User: The target is 6,7-dimethyl-8-ribityllumazine synthase.

Target sequence: MISKKIIEHKKLNGNKLRIGIVKAQWNNSITDNLLAGCLKSLSNAGVNKKNIFVLEVPGSFELPFSAQKIIKEKRVDVVIVLGCLIKGETRHDEYIAQAVSQGIMRLGLETGVPVIFGVLTCQIEKQAIDRSVGENNHGYFWGEAGVAMGLLKKNKT

Starting minibinder: DERERLLRERAETIRRIIEEVFPDIDEVPSETTDNADDFAEADGDDEGDYIYVFVVDPTAAAQ

Predicted starting complex, target first:
């Protein structure tokens, strides 16, 4: 129907990827859902389960350090960090989000290992729930990004 | 003791999530630690298909 410029969507094959997942325990009812979605996309991409390393850490502030550790210790091709920050009474969550975002960006550039910023930053809990369940589960999208970026890192272009 | 029980519940919850997606895994190795060096030592990569789960003691969550 649309032009012959239809991009053939090749099914990505992640069966040789080593994937680290670093997940915050804070707001775990939401981050557990993000993990489930993330794992579903990894499974759909054929990621071998022996090459998945999951590390749960206290909160989102710990994500950059822990991502660096898993890169160093498990020789992963990509790290997916999963977290949830919901605006509180103070600006605490804003400072954490900024620090984590910058730390994750810097880590990926410095190590050459992509790090997927899978952190919800929401004003209220409903927004985070809505983005962690069903077809809008952002964990699933971040898992897909992880496969794509892991393959980019692993492939010689 | 309460903390230890909570850490075990977290590891078991993560294990259940993993088993729901990868149901052909008979056992998912998991550990809890308050020592980052244990993460490297627990990399026992001489056996079959495992997802490795580590849960760090959240004595002072940053959130």
């Amino acid at each position: 129907m649309i032009s012959k410029k239809i991009i053939e969507h090749k099914k990505l094959n992640g069966n040789k990827l080593r994937i680290g997942i670093v997940k915050a325990q804070w707001n775990n009812s939401i981050t557990d859902n993000l993990l489930a979605g993330c794992l579903k996309s990894l499974s759909n991409a054929g990621v071998n389960k022996k090459n998945i390393f999951v590390l749960e850490v206290p909160g989102s502030f710990e994500l950059p350090f822990s991502a660096q550790k898993i890169i160093k210790e498990k020789r992963v091709d990509v790290v997916i960090v999963l977290g949830c920050l919901i605006k509180g009474e103070t600006r605490h969550d804003e400072y954490i989000a900024q620090a984590v975002s910058q730390g994750i960006m810097r880590l990926g550039l410095e190590t050459g290992v992509p790090v997927i910023f899978g952190v919800l930053t929401c004003q209220i809990e409903k927004q985070a729930i809505d983005r962690s369940v069903g077809e809008n589960n952002h964990g699933y999208f971040w898992g897909e990004a992880g496969v794509a970026m892991g393959l980019l890192k692993k492939n010689k272009t | 003791d309460e903390r230890e029980r909570l850490l075990r519940e977290r590891a078991e919850t993560i294990r259940r999530i993993i088993e729901e997606v990868f149901p052909d895994i008979d056992e998912v190795p998991s550990e809890t630690t308050d020592n980052a060096d244990d993460f490297a030592e627990a990399d026992g990569d001489d056996e079959g298909d495992y997802i490795y789960v580590f849960v760090v003691d959240p004595t002072a969550a940053a959130q």

All structures and binding outcomes here come from computation, not measurement. What does V55I do to the binder?

Advisor: It is predicted to bind more tightly and becomes the reference. Either side chain on this strand rests against target E56. Binder V53 gains contact with target V54, but two nearby backbone hydrogen bonds disappear, so the contacts offer no clear explanation.

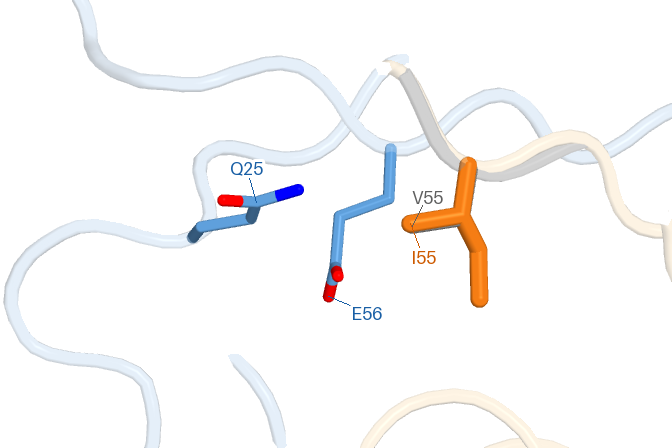
V55I near target Q25 and E56, with the old side chain gray, the new one orange and target residues blue. These views use one predicted model apiece and draw its polar contacts as dashes; the text goes by what most predictions agree on, which may be fewer bonds.

User: What about T13Q/I17V/D49E?

Advisor: Predicted binding is much weaker. In the first helix, I17 lies against target D32, L35 and A36, and the shorter valine misses D32. Position 13 still only grazes D32, while loop residue 49 keeps its salt bridge to target K49 but loses its packing there. Looser packing may be responsible.

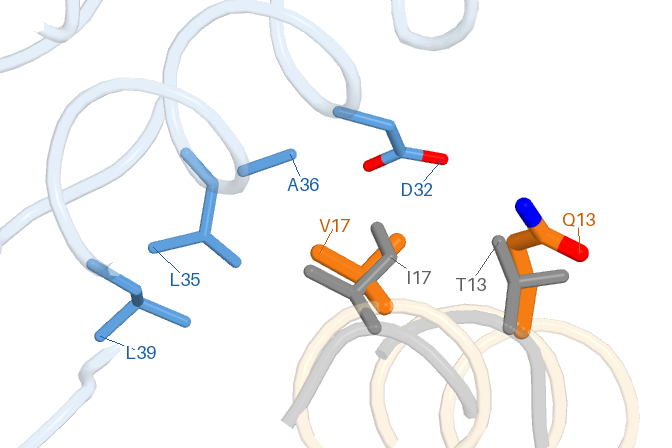
I17V and T13Q with target D32, L35, A36 and L39.

User: And G44P/Y50K?

Advisor: This mutant is predicted to bind more tightly, making it the new reference. Glycine hardly reaches target K50 and F53, whereas proline sits against both and may stiffen the loop. Binder residue 50 stays peripheral. Neither change can be credited alone.

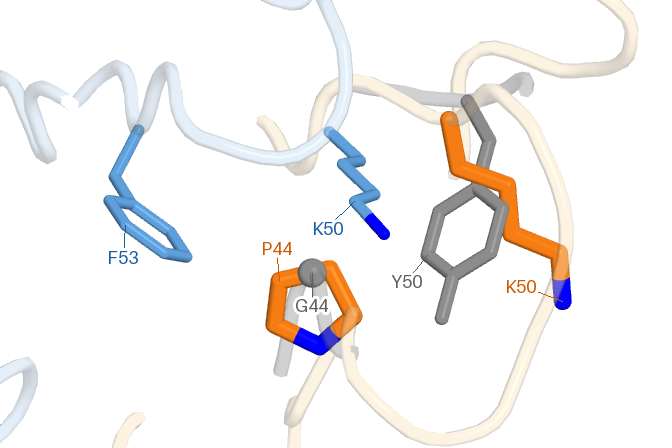
G44P and Y50K with target K50 and F53.

User: How does A42S/Y52E fare?

Advisor: It is expected to bind more weakly. Binder E52 adds a salt bridge to target K74, packing on F53 and a backbone bond to I52. However, loop residue 42 loses its backbone bond to K74, and binder D49 releases target K49. These losses may outweigh the gains.

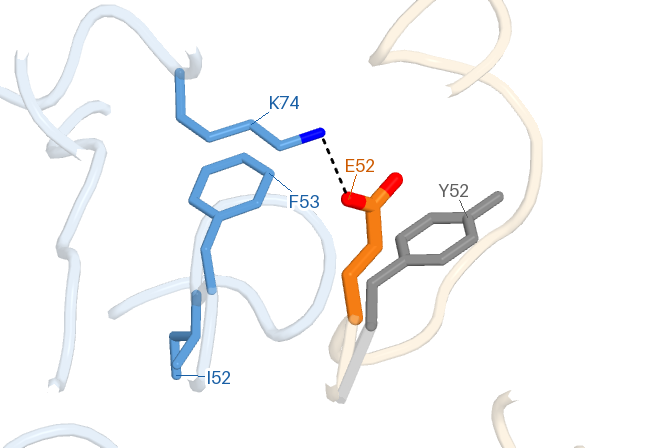
Y52E with target I52, F53 and K74.

User: What happens with R10Q?

Advisor: The model predicts far weaker binding. From the first helix, R10 forms salt bridges with target D32 and E56. Glutamine hydrogen-bonds to both and to N28, but carries no charge. This acidic pair apparently wants a positive partner, despite target K23 nearby.

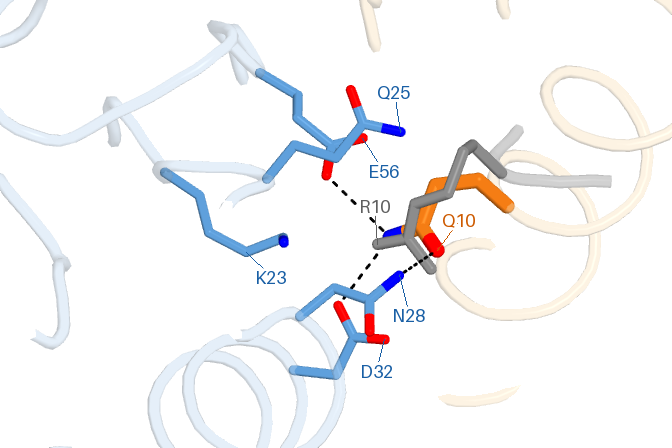
R10Q with target K23, N28, D32 and E56.

User: And I17F/F54L/V56E?

Advisor: It is predicted to bind much more weakly, and the binder shifts. F17 meets target A36 and L39 instead of D32 and L35. Strand residue 54 keeps its backbone bonds and touches target L55, while residue 56 trades target P58 for L55. A bulky ring at 17, or an acid against the nonpolar L55 and V57, could unsettle the fit.

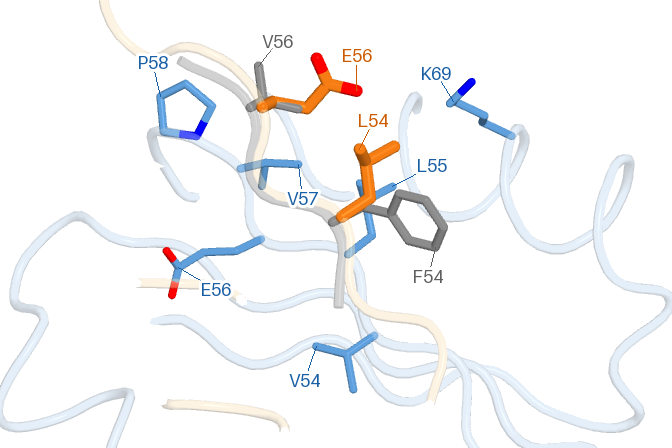
V56E and F54L with target V54, L55, E56, V57 and P58.

User: What does I14L/E31F/Y52L give?

Advisor: Tighter predicted binding, so it becomes the reference. Binder L52 keeps the backbone bond to target V54 and adds nonpolar contact with F53, a plausible contributor. Helix residue 14 still leans on target E56, and residue 31 has no stable contact either way. Binder F39 loses several contacts without cancelling the gain.

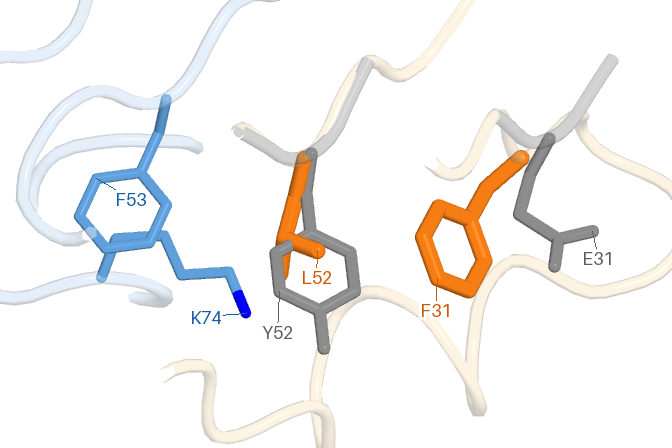
Y52L and E31F, with target F53 and K74.

User: How about D37E/P44G/F54L?

Advisor: Predicted binding is about the same, and the reference stays. Residue 37 in the second helix makes no lasting contact, and L54 reproduces the phenylalanine's contacts. G44 gives up the packing on target K50 and F53, suggesting that proline is dispensable in this setting.

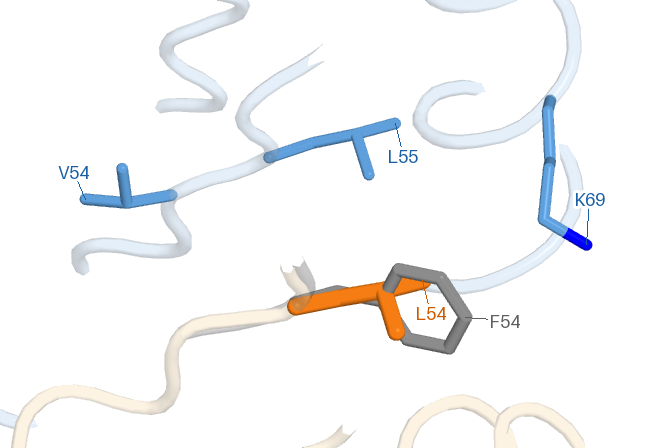
F54L with target V54, L55 and K69.

User: And F39L/A61V/Q63I?

Advisor: The prediction is weaker binding. In the second helix, L39 keeps hold of target K74 and adds K69 and E73. In the tail, though, residues 61 and 63 now only brush target P58 and W26, which may cost more than the helix gains.

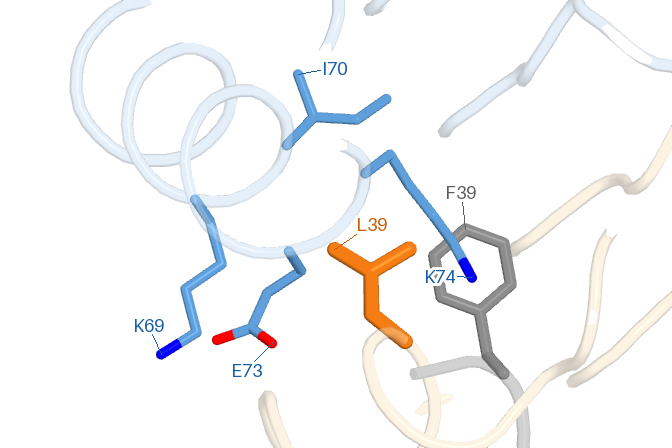
F39L with target K69, I70, E73 and K74.

User: What about I25V/L52V?

Advisor: This pair is predicted to bind more weakly. Loop residue 25 still touches target K49. V52 retains its backbone bond but no longer reaches target F53, so it may be too short.

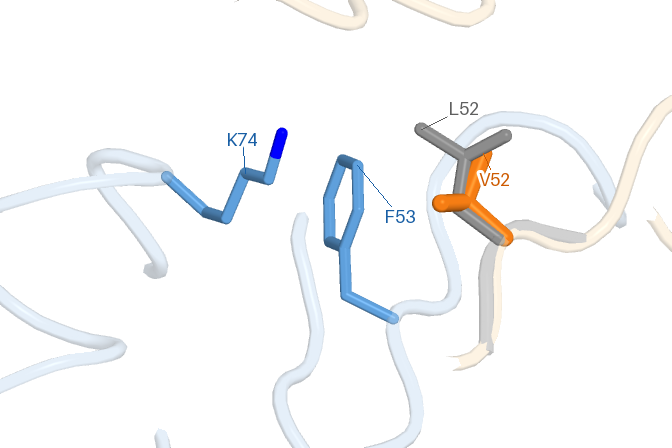
L52V with target F53 and K74.

User: How does L14W/K50R/A61L compare?

Advisor: Weaker binding is expected. Binder W14 spreads from target E56 onto K23, L35 and V54, and hydrogen-bonds to E56. Residue 50 remains marginal, while L61 loses target P58. The large ring may crowd the site, or the tail contact may matter.

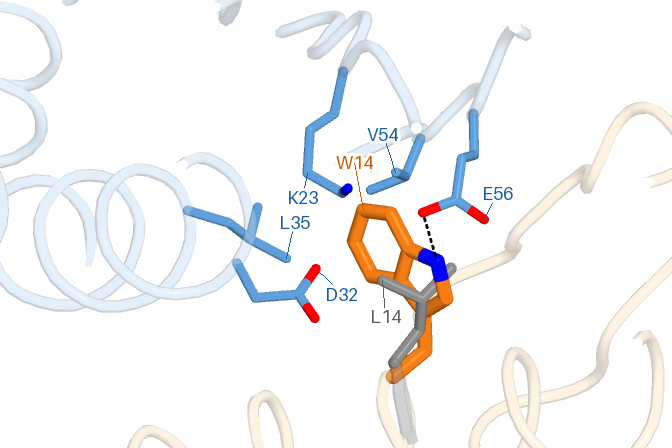
L14W with target K23, L35, V54 and E56.

User: And A40Y/P44Q/V56S?

Advisor: It is modelled to bind more weakly. Helix residue Y40 adds a hydrogen bond to target K69, while Q44 loses the packing on K50 and F53. S56 swaps nonpolar contact with target V57 and P58 for hydrogen bonds to Q25 and E56, possibly a poor exchange on that hydrophobic patch.

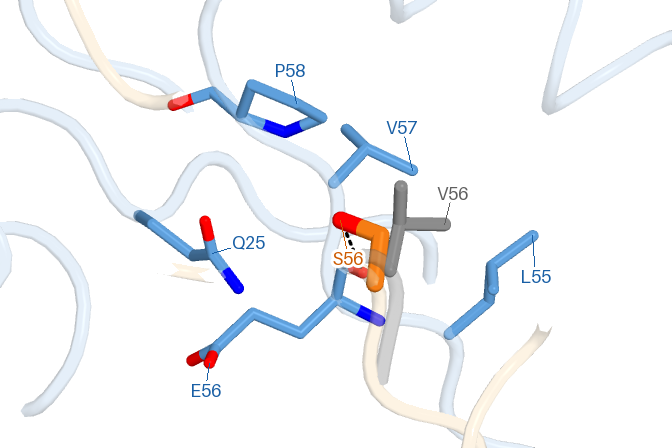
V56S with target Q25, E56, V57 and P58.

User: What does R10H/F39E/L52Y do?

Advisor: It weakens predicted binding. Binder H10, largely uncharged, hydrogen-bonds to target E56 but forms neither of arginine's salt bridges. E39 pairs with target K74 instead of packing on it, and Y52 loses target F53. The first loss echoes R10Q, though all three could contribute.

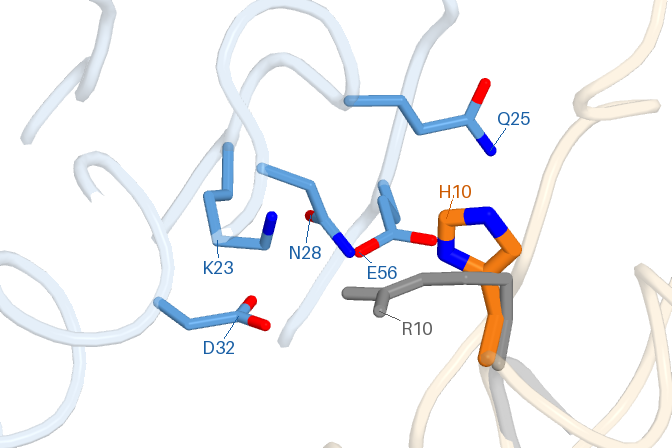
R10H with target Q25, D32 and E56.

User: And L52V/D57N?

Advisor: The mutant is predicted to bind more weakly. Residue 57 loses only a glancing contact with target P58, and V52 again falls short of target F53. Two weaker mutants sharing this valine suggest that leucine's reach helps.

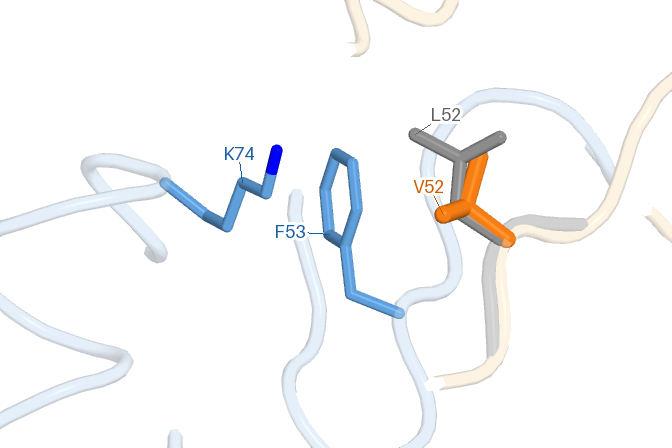
L52V beside target F53 and K74.

User: What about F54L alone?

Advisor: Binding is predicted to be essentially unchanged, so F54 stays. Leucine keeps the backbone bonds to target V54 and E56 and the packing on L55. An aromatic ring seems unnecessary here.

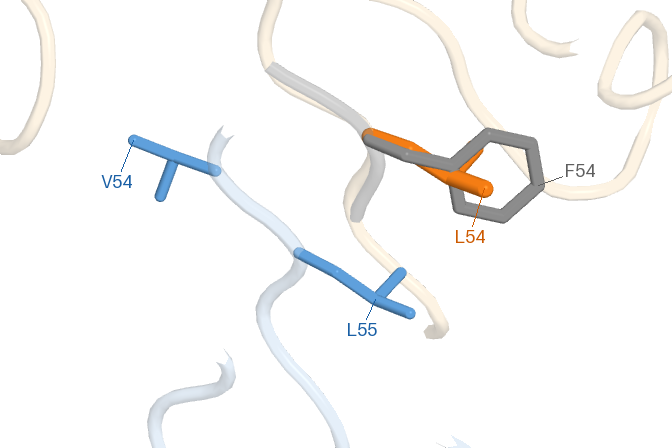
F54L with target V54 and L55.

User: And P44G/F54P?

Advisor: Predicted binding is far weaker, and the binder's placement is too uncertain to read contacts. Since G44 was tolerated earlier, P54 is the likelier cause. Proline lacks a backbone NH, so it would disrupt the strand pairing with target V54 and E56.

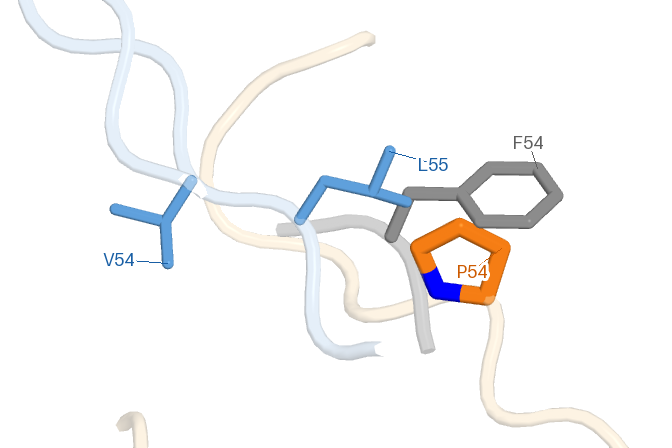
F54P with target V54 and L55.

User: How does F22L/I55M fare?

Advisor: It is expected to bind much more weakly. In the loop after the first helix, F22 contacts target L39, S43, K49 and I52, and leucine retains only K49. Residue 55 hardly meets the target either way. An underfilled site at 22 is the likelier explanation, though M55 may contribute.

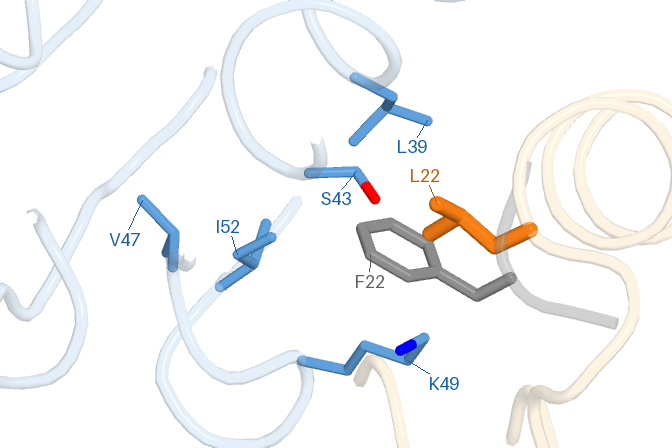
F22L with target L39, S43, K49 and I52.

User: What about G48S?

Advisor: Predicted binding hardly moves, and the reference stands. Glycine and serine both just skim target K50, so this loop position appears to contribute little.

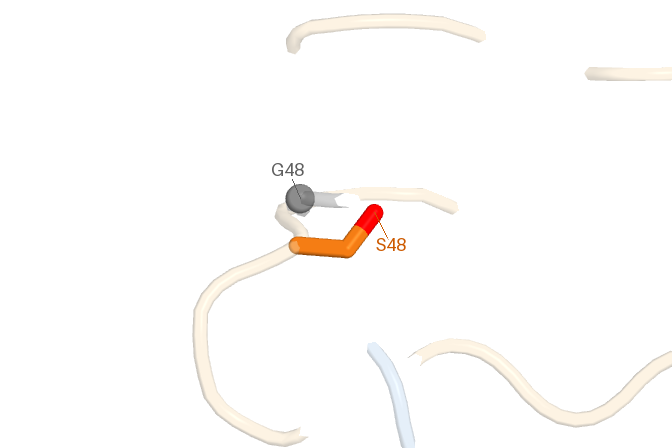
G48S, with no target residue close enough to be drawn.

User: Which design is best overall, and what does this target want?

Advisor: The best carries I14L/E31F/G44P/Y50K/Y52L/V55I. It is predicted to bind far more tightly than the start, with a confidently modelled interface.

Final sequence: DERERLLRERAETLRRIIEEVFPDIDEVPSFTTDNADDFAEADPDDEGDKILVFIVDPTAAAQ

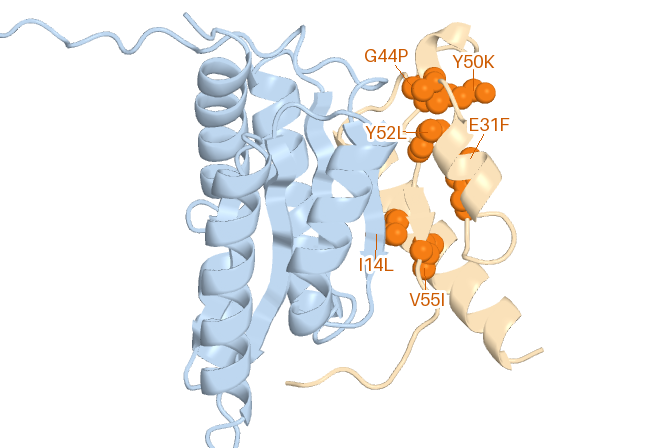
The final complex, with the target pale blue, the binder pale orange and side chains that differ from the start as orange spheres.

The predictions favor a binder strand whose residues 52, 54 and 56 pair through the backbone with target V54 and E56. Its preferred side chains are nonpolar: leucine at 52 against target F53, phenylalanine or leucine at 54 against L55, and valine at 56 against V57 and P58.

Along and just after the first helix, they favor arginine at 10 for target D32 and E56, isoleucine at 17 against L35 and A36, and phenylalanine at 22 between L39 and I52. Smaller contacts, from binder D49 to target K49 and from A61 to P58, also seem worth keeping.

They argue against an uncharged residue at 10, proline at 54, valine at 52, resizing 17 or shrinking 22, and polar side chains at 56. Only the case at 10 rests on a single change, and the rest are inferred from combinations. Extra hydrogen bonds or salt bridges do not reliably improve predicted binding when they come at the cost of existing contacts.